Mutating a helical minibinder against a MarR family regulator

A phenylalanine near the N-terminus gave the site its landmark, a large aromatic ring on the side of a helix. It belonged to the target, a MarR family transcriptional regulator from an unclassified member of the Parcubacteria group. All structures and effects on binding described here were computed, with each verdict drawn from a model's assessment of the interface and none from experiment.

Target sequence: MTMDILSESIVIKFGRVQKKLSAFYDRAFDPFHLTLAQFLLLVVLFERNGRTVKEFGATLGLKGGAITPLLDQLERKGYIERRSDQFDRRAVQIMLTEQGRLSEQALRDLFEETNDKISRLLQAKFRKEDVELLAQMVGYVDFSL

Starting binder, 63 residues: DDDDDDDELEEEFEENQLIYTGAARILAKKSKKGNPNASFMAIIHQILFKLTQLYYKLLKQLQ

Backbone model:
């Protein structure tokens, strides 16, 4: 597969924007040893602690196989732990550790601060009207093909 | 035999899905509180989500 076949300079450009945004978040989260993806899993627990991997998948629309490696990383980093349910051993629950609970506000503040920085950088280059027009155009495009 | 390439592509797609749905979820809550930067970023993540889906769908068709 080549990008030239699809005449996808727009797709290539958006892929570059996506990579730059991910890297910007990842650098911002370095002091916590987290990626954006790992932080977003923590947010699910901040909203309601004590979930199985299946419940994570249902909430996020993802397969458990994609979530388990990220949870393993979060556990190694001390943010979560796994606890067995005494009544159903298949119902392993994902719980925030004390470190995880205590980190919640700082991580939320960092995410908001990072979003504010990115928003200001983007609005310095793009008018709000241009972004809204792009959103309308993307909404009109049928991606079913 | 391209099983390793398929696994890497699927992992990248699912991580991107997590990023865009999770970020949109948080930013939608902040947008409801009247934060204009959150509203703008929610639109950005929604656009990237849709375009990323197109990209991976096309990659799967070309395999």
């Amino acid at each position: 597969m080549t990008m030239d076949i699809l005449s996808e300079s727009i797709v290539i450009k958006f892929g570059r924007v996506q990579k730059k945004l991910s890297a910007f978040y990842d650098r911002a989260f370095d002091p916590f040893h987290l990626t954006l993806a790992q932080f977003l899993l923590l947010v699910v627990l901040f909203e309601r602690n004590g979930r199985t991997v299946k419940e994570f998948g249902a909430t996020l629309g993802l397969k458990g196989g994609a979530i388990t490696p990220l949870l393993d990383q979060l556990e190694r980093k001390g943010y979560i732990e796994r606890r067995s349910d005494q009544f159903d051993r298949r119902a392993v629950q994902i719980m925030l550790t004390e470190q995880g609970r205590l980190s919640e506000q700082a991580l939320r503040d960092l995410f908001e601060e990072t979003n504010d920085k990115i928003s200001r950088l983007l609005q310095a280059k793009f008018r709000k009207e241009d972004v809204e027009l792009l959103a309308q155009m993307v909404g009109y495009v049928d991606f079913s093909l | 035999d391209d099983d390793d390439d398929d696994d890497e592509l699927e992992e990248e797609f699912e991580e991107n899905q997590l990023i865009y749905t999770g970020a949109a979820r948080i930013l939608a809550k902040k947008s409801k509180k009247g934060n204009p930067n959150a509203s703008f970023m929610a639109i950005i993540h929604q656009i990237l989500f849709k375009l990323t889906q197109l990209y991976y769908k096309l990659l799967k068709q070309l395999q």

That phenylalanine was target F14. All mutations were made in the binder, and each candidate was built on and compared with the baseline, the best design up to that point.

The first candidate, I44N, was predicted to diminish binding. It replaced a branched hydrocarbon in binder helix 2 with a polar amide, which is costly to bury without a hydrogen-bond partner. Neither design had a reliable placement on the target, so no particular contact could be blamed.

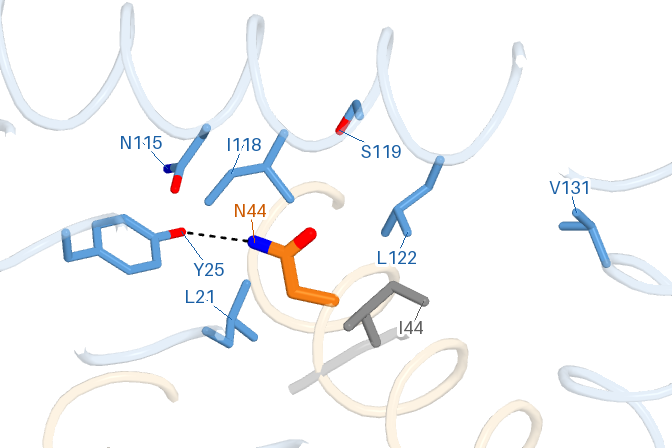
Binder mutation I44N, with the old side chain in gray, the new one in orange, and target residues including I118, L122 and V131 in blue. Each close-up shows one of several predicted models, with close polar atoms joined by dashes; the text follows the consensus of the predictions, so the two can differ.

N37D+L54I left the modelled interface about the same, and the baseline was kept. Both mutations lay in helix 2, one turning an amide into an acid and the other shifting the branch point of a hydrophobic side chain. The binding mode remained uncertain.

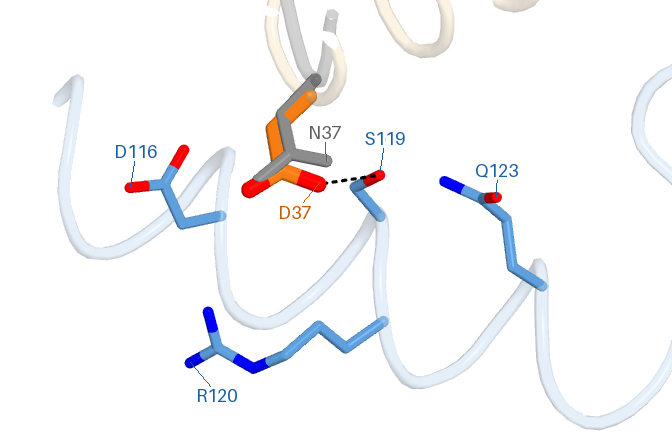
N37D with target D116, S119, R120 and Q123.

With I19V+L51R, the modelled interface deteriorated. Position 19 in helix 1 lost a carbon, while position 51 in helix 2 traded leucine for a long, charged arginine. Either might have weakened a hydrophobic surface, but there were no trustworthy contacts to consult.

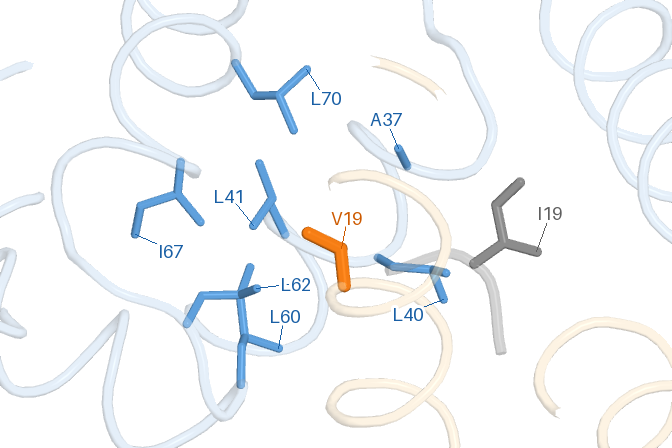
I19V with target A37, L40 and L41, the old binder overlaid on the new pose.

E10K+M41I+L58K was predicted to diminish binding. It reversed a charge in helix 1, and in helix 2 it swapped flexible methionine for stiffer isoleucine and gave a leucine position a positive charge. With the pose unresolved, these effects could not be separated.

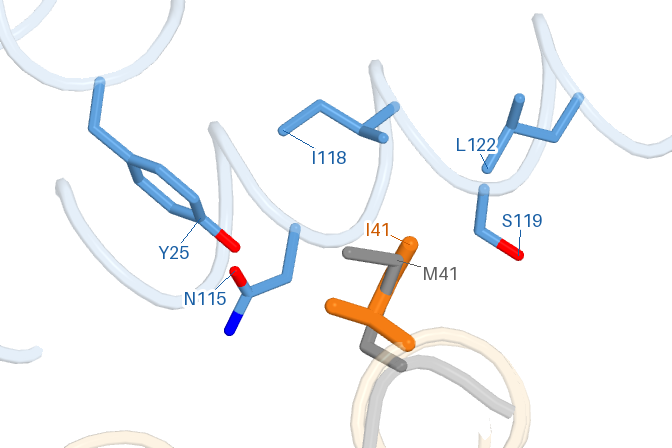
M41I with target N115, I118 and S119.

L48M made no appreciable difference to predicted binding and was set aside. Methionine kept this helix 2 position hydrophobic and similar in size, and the binder still lacked a dependable placement.

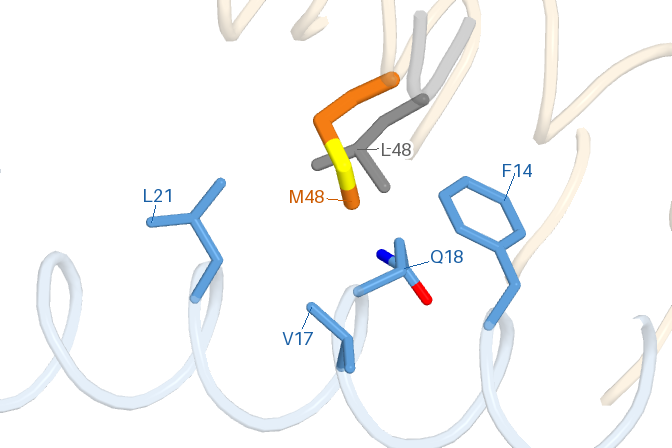
L48M with target F14, V17, Q18 and L21.

Next came E15S+F40W+L62G, and the modelled interface deteriorated. Helix 1 lost an acid, while helix 2 received a larger aromatic ring and, near its end, a glycine. Lost charge, extra bulk or helix fraying could each have contributed, though the structure was too uncertain to say.

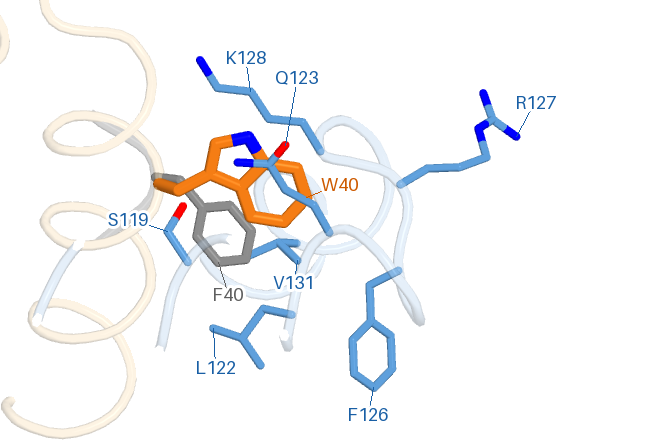
F40W with target S119, L122, Q123, K128 and V131.

M41L+L54I was expected to diminish binding. Both helix 2 side chains stayed hydrophobic but changed shape. L54I had already appeared in a neutral pair, which cast suspicion on the loss of unbranched M41, although no isolated mutation or credible pose confirmed it.

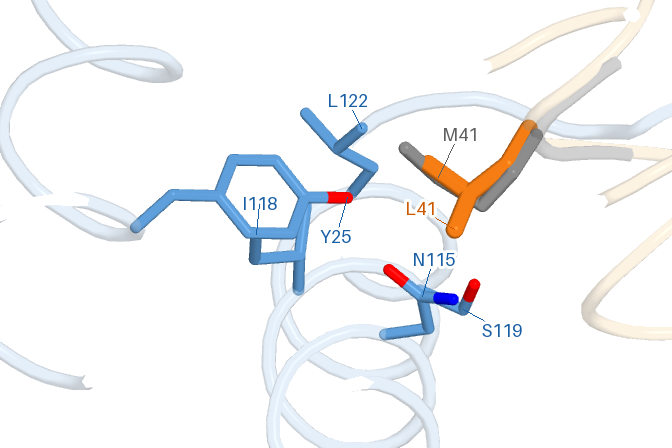
M41L with target Y25, N115, I118 and S119.

K50F caused the modelled interface to deteriorate. A flexible, positively charged side chain in helix 2 became a rigid, neutral ring. The position may have needed charge or polarity, but the placement of both designs was too doubtful to identify a partner.

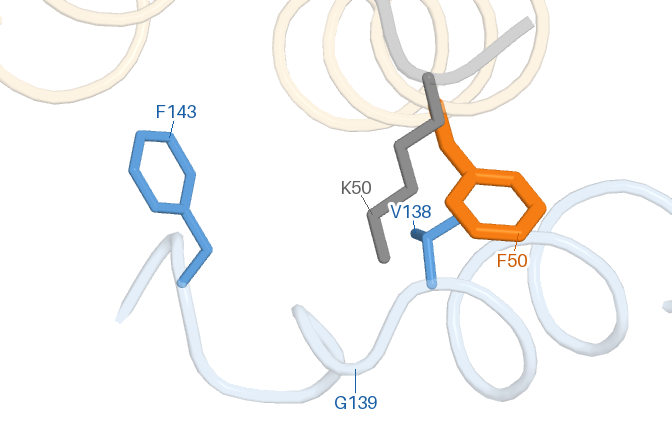
K50F with target V138, G139 and F143.

I47K was predicted to diminish binding as well. It introduced a charge about one turn from position 50, perhaps on a surface that needed to be buried. Again no reliable contacts were available, and the starting design remained the baseline.

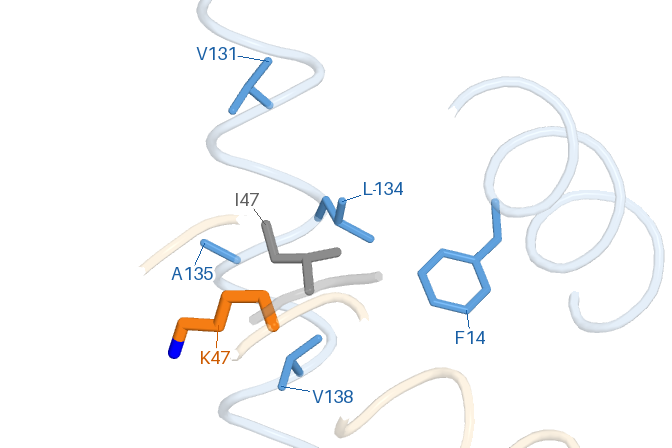
I47K with target L134, A135 and V138.

G22V+N37S was predicted to boost binding and became the baseline. The binder now took up a well-defined position. Its V22, in helix 1, rested against target L40 and V43, offering hydrocarbon where glycine had no side chain. Its S37, in helix 2, touched target D116 and formed a hydrogen bond with it. Both contacts made chemical sense, and replacing glycine may also have steadied the helix, but neither mutation was tested alone.

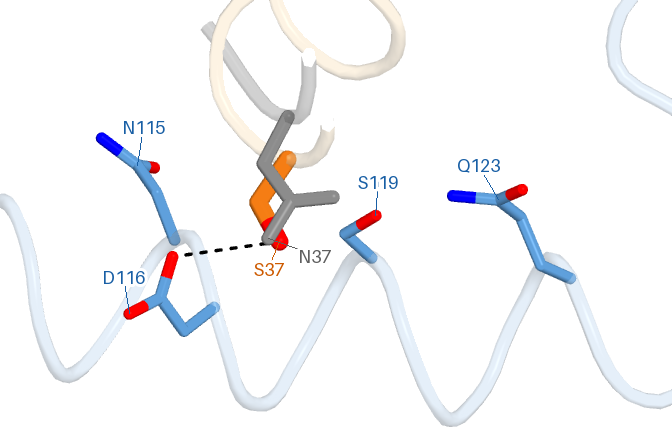
N37S with target N115, D116, S119 and Q123.

On that baseline, T52N improved the modelled interface greatly. The threonine in helix 2 had only grazed target F14 and Q18, whereas asparagine formed a hydrogen bond with Q18. Its amide reaches farther than the threonine hydroxyl and offers both a donor and an acceptor, which plausibly suited the glutamine.

The effects spread beyond that position. Binder Y20 gained a hydrogen bond to target Q18 as binder N16 lost one. Binder E10 formed a salt bridge with target K63 and binder L27 met target F111, while binder Q17 left target L62. The gain therefore probably reflected a wider reseating of the binder as well as the local bond. T52N was carried forward.

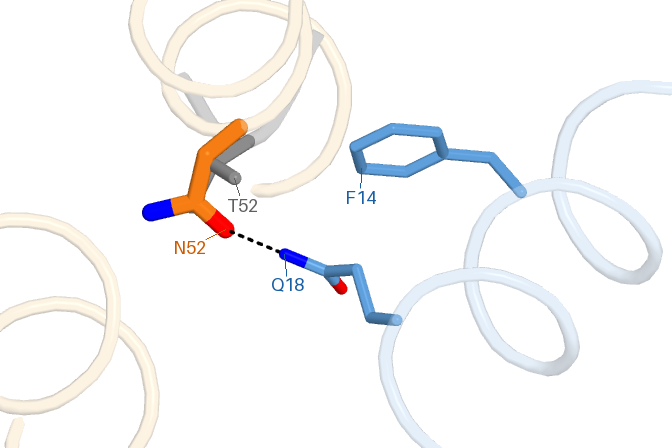
T52N with target F14 and Q18.

A23S+A28T+S37N was predicted to boost binding, and all three mutations entered the baseline. In helix 1, position 23 only brushed target L40 and F111 before and after, and position 28 had no consistent partner. In helix 2, the restored N37 gave up serine's hydrogen bond to target D116 for one to S119, and lay against both residues. Elsewhere, binder K30, Y55 and L59 gained contacts with target E112, Q18 and V11 respectively, while binder I43 lost target K128.

The longer amide may have fitted this polar patch better, but the credit could not be divided. Its return did suggest that G22V had been the useful half of the earlier pair.

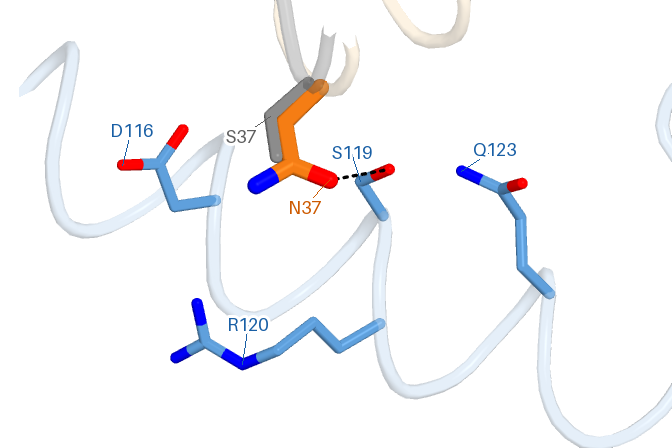
S37N with target D116, S119, R120 and Q123.

After L27F, the modelled interface deteriorated sharply. Leucine and phenylalanine at this helix 1 position both lay against target F111 and N115, so the local partners did not explain the result. Farther along the helix, binder E14 lost its contact with target L62 and its hydrogen bonds to the backbone of target G64 and G65. It picked up a contact with target A66, and binder L18 reached target A37 and L41. The bulkier ring may have shifted the helix, pulling the glutamate away from a loop whose backbone NH groups suited its negative charge.

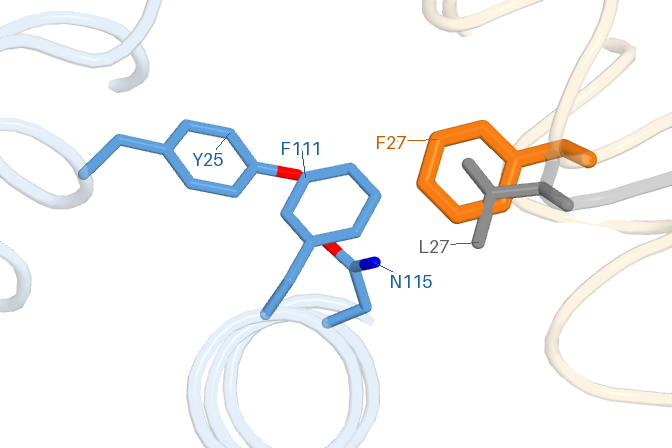
L27F with target Y25, F111 and N115.

I43S+L51F, both in helix 2, was predicted to diminish binding. Binder I43 had sat against target V131, but the small, polar serine merely skimmed V131, E132 and A135. At position 51, phenylalanine kept leucine's contact with target F14 but exchanged V138 for I10 and V11. Binder N52 and Y55 both lost target F14, and binder K30 no longer pressed against target E112.

New interactions of binder Y20, N37 and H45 with target Q18, D116 and Y25, respectively, evidently did not compensate. The new ring may have crowded its neighbours around F14, or serine may have left V131 poorly covered.

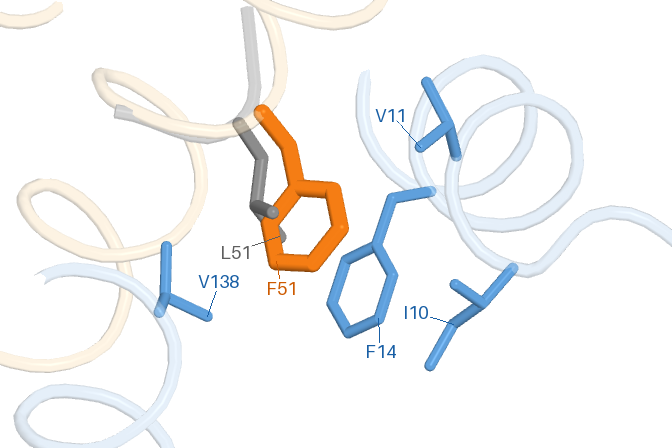
L51F with target I10, V11, F14 and V138.

E8K+Q46K+L62M left predicted binding essentially unchanged and was not adopted. Positions 8 in helix 1 and 46 in helix 2 had no lasting target contact in either form, which probably explained their tolerance of lysine. At the end of helix 2, M62 settled against target V11, where leucine had only glanced off target E8 and V11, but this peripheral contact brought no evident advantage.

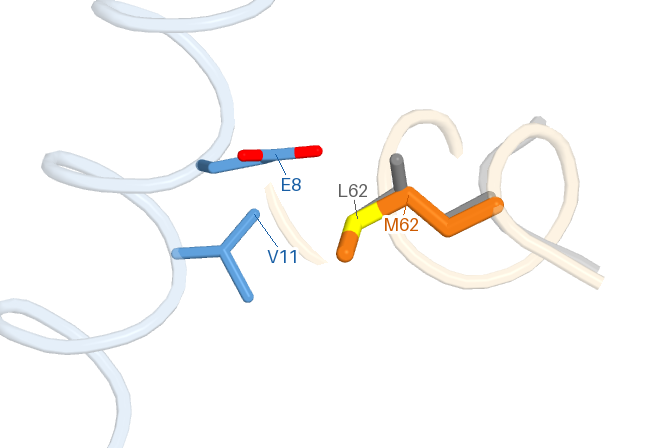
L62M with target E8 and V11.

With I43K, the modelled interface held about level, and the baseline stayed. Lysine gave up isoleucine's contact with target V131 but lay along target E132 and formed a salt bridge with it, while binder N37 gained a hydrogen bond to target D116. The polar gains apparently offset the hydrophobic loss. Unlike the serine tried earlier, lysine was long enough to find another partner.

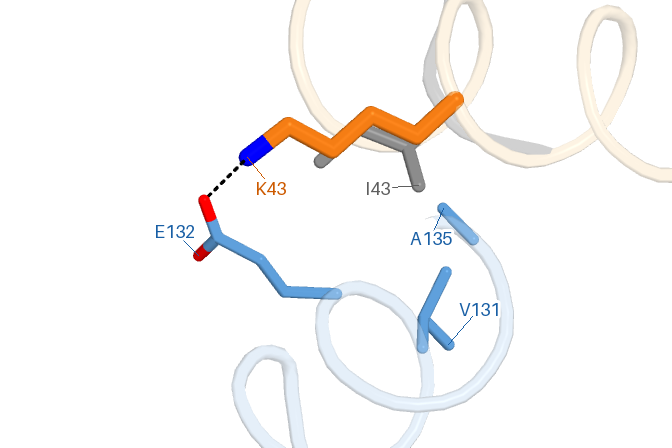
I43K with target V131, E132 and A135.

The best design overall was the baseline established by A23S+A28T+S37N. It differed from the start by G22V+A23S+A28T+T52N, since position 37 had returned to asparagine. Its interface was modelled with confidence, and its predicted binding was far stronger than that of the starting design.

Final binder: DDDDDDDELEEEFEENQLIYTVSARILTKKSKKGNPNASFMAIIHQILFKLNQLYYKLLKQLQ

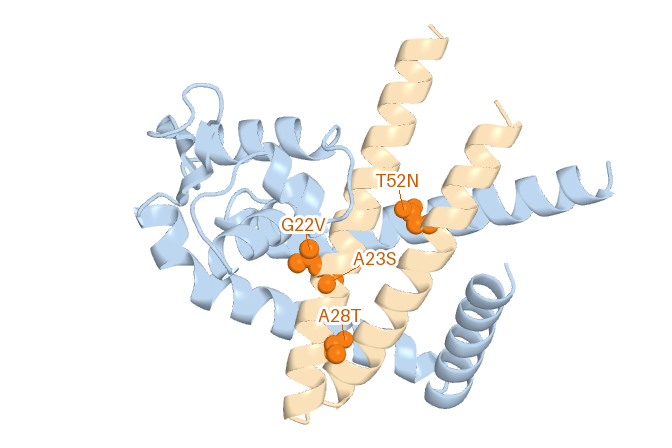
The whole final complex, with the target in pale blue, the binder in pale orange and the side chains that differ from the start as orange spheres.

Taken together, the predictions favored a binder that surrounded target F14 with side chains and offered hydrogen bonds to nearby Q18. Binder L48, L51, N52 and Y55 contacted the ring, while binder N52 and Y20 bonded to the glutamine. The amide at position 52 was the only gain isolated by a single mutation.

They also favored hydrophobic faces on both binder helices. In helix 1, I19, V22, I26 and L27 covered target L36, A37, L40, V43 and F111. In helix 2, F40, M41, I44 and I47 covered target I118, L122, V131, L134 and A135. Polar partners bordered these faces: binder E10, R25, K30 and K50 formed salt bridges with target K63, E47, E112 and D142 respectively, binder E14 held the target backbone from K63 to A66, and binder N37 bonded to target S119. Position 43 accepted either isoleucine facing target V131 or lysine reaching E132.

The predictions argued against a polar amide at binder position 44, a lysine at 47, an aromatic ring in place of the charge at 50, and especially phenylalanine at 27. More tentatively, because the evidence came from combined mutations, they favored keeping methionine at 41 and leucine at 51 and avoiding a short polar side chain at 43.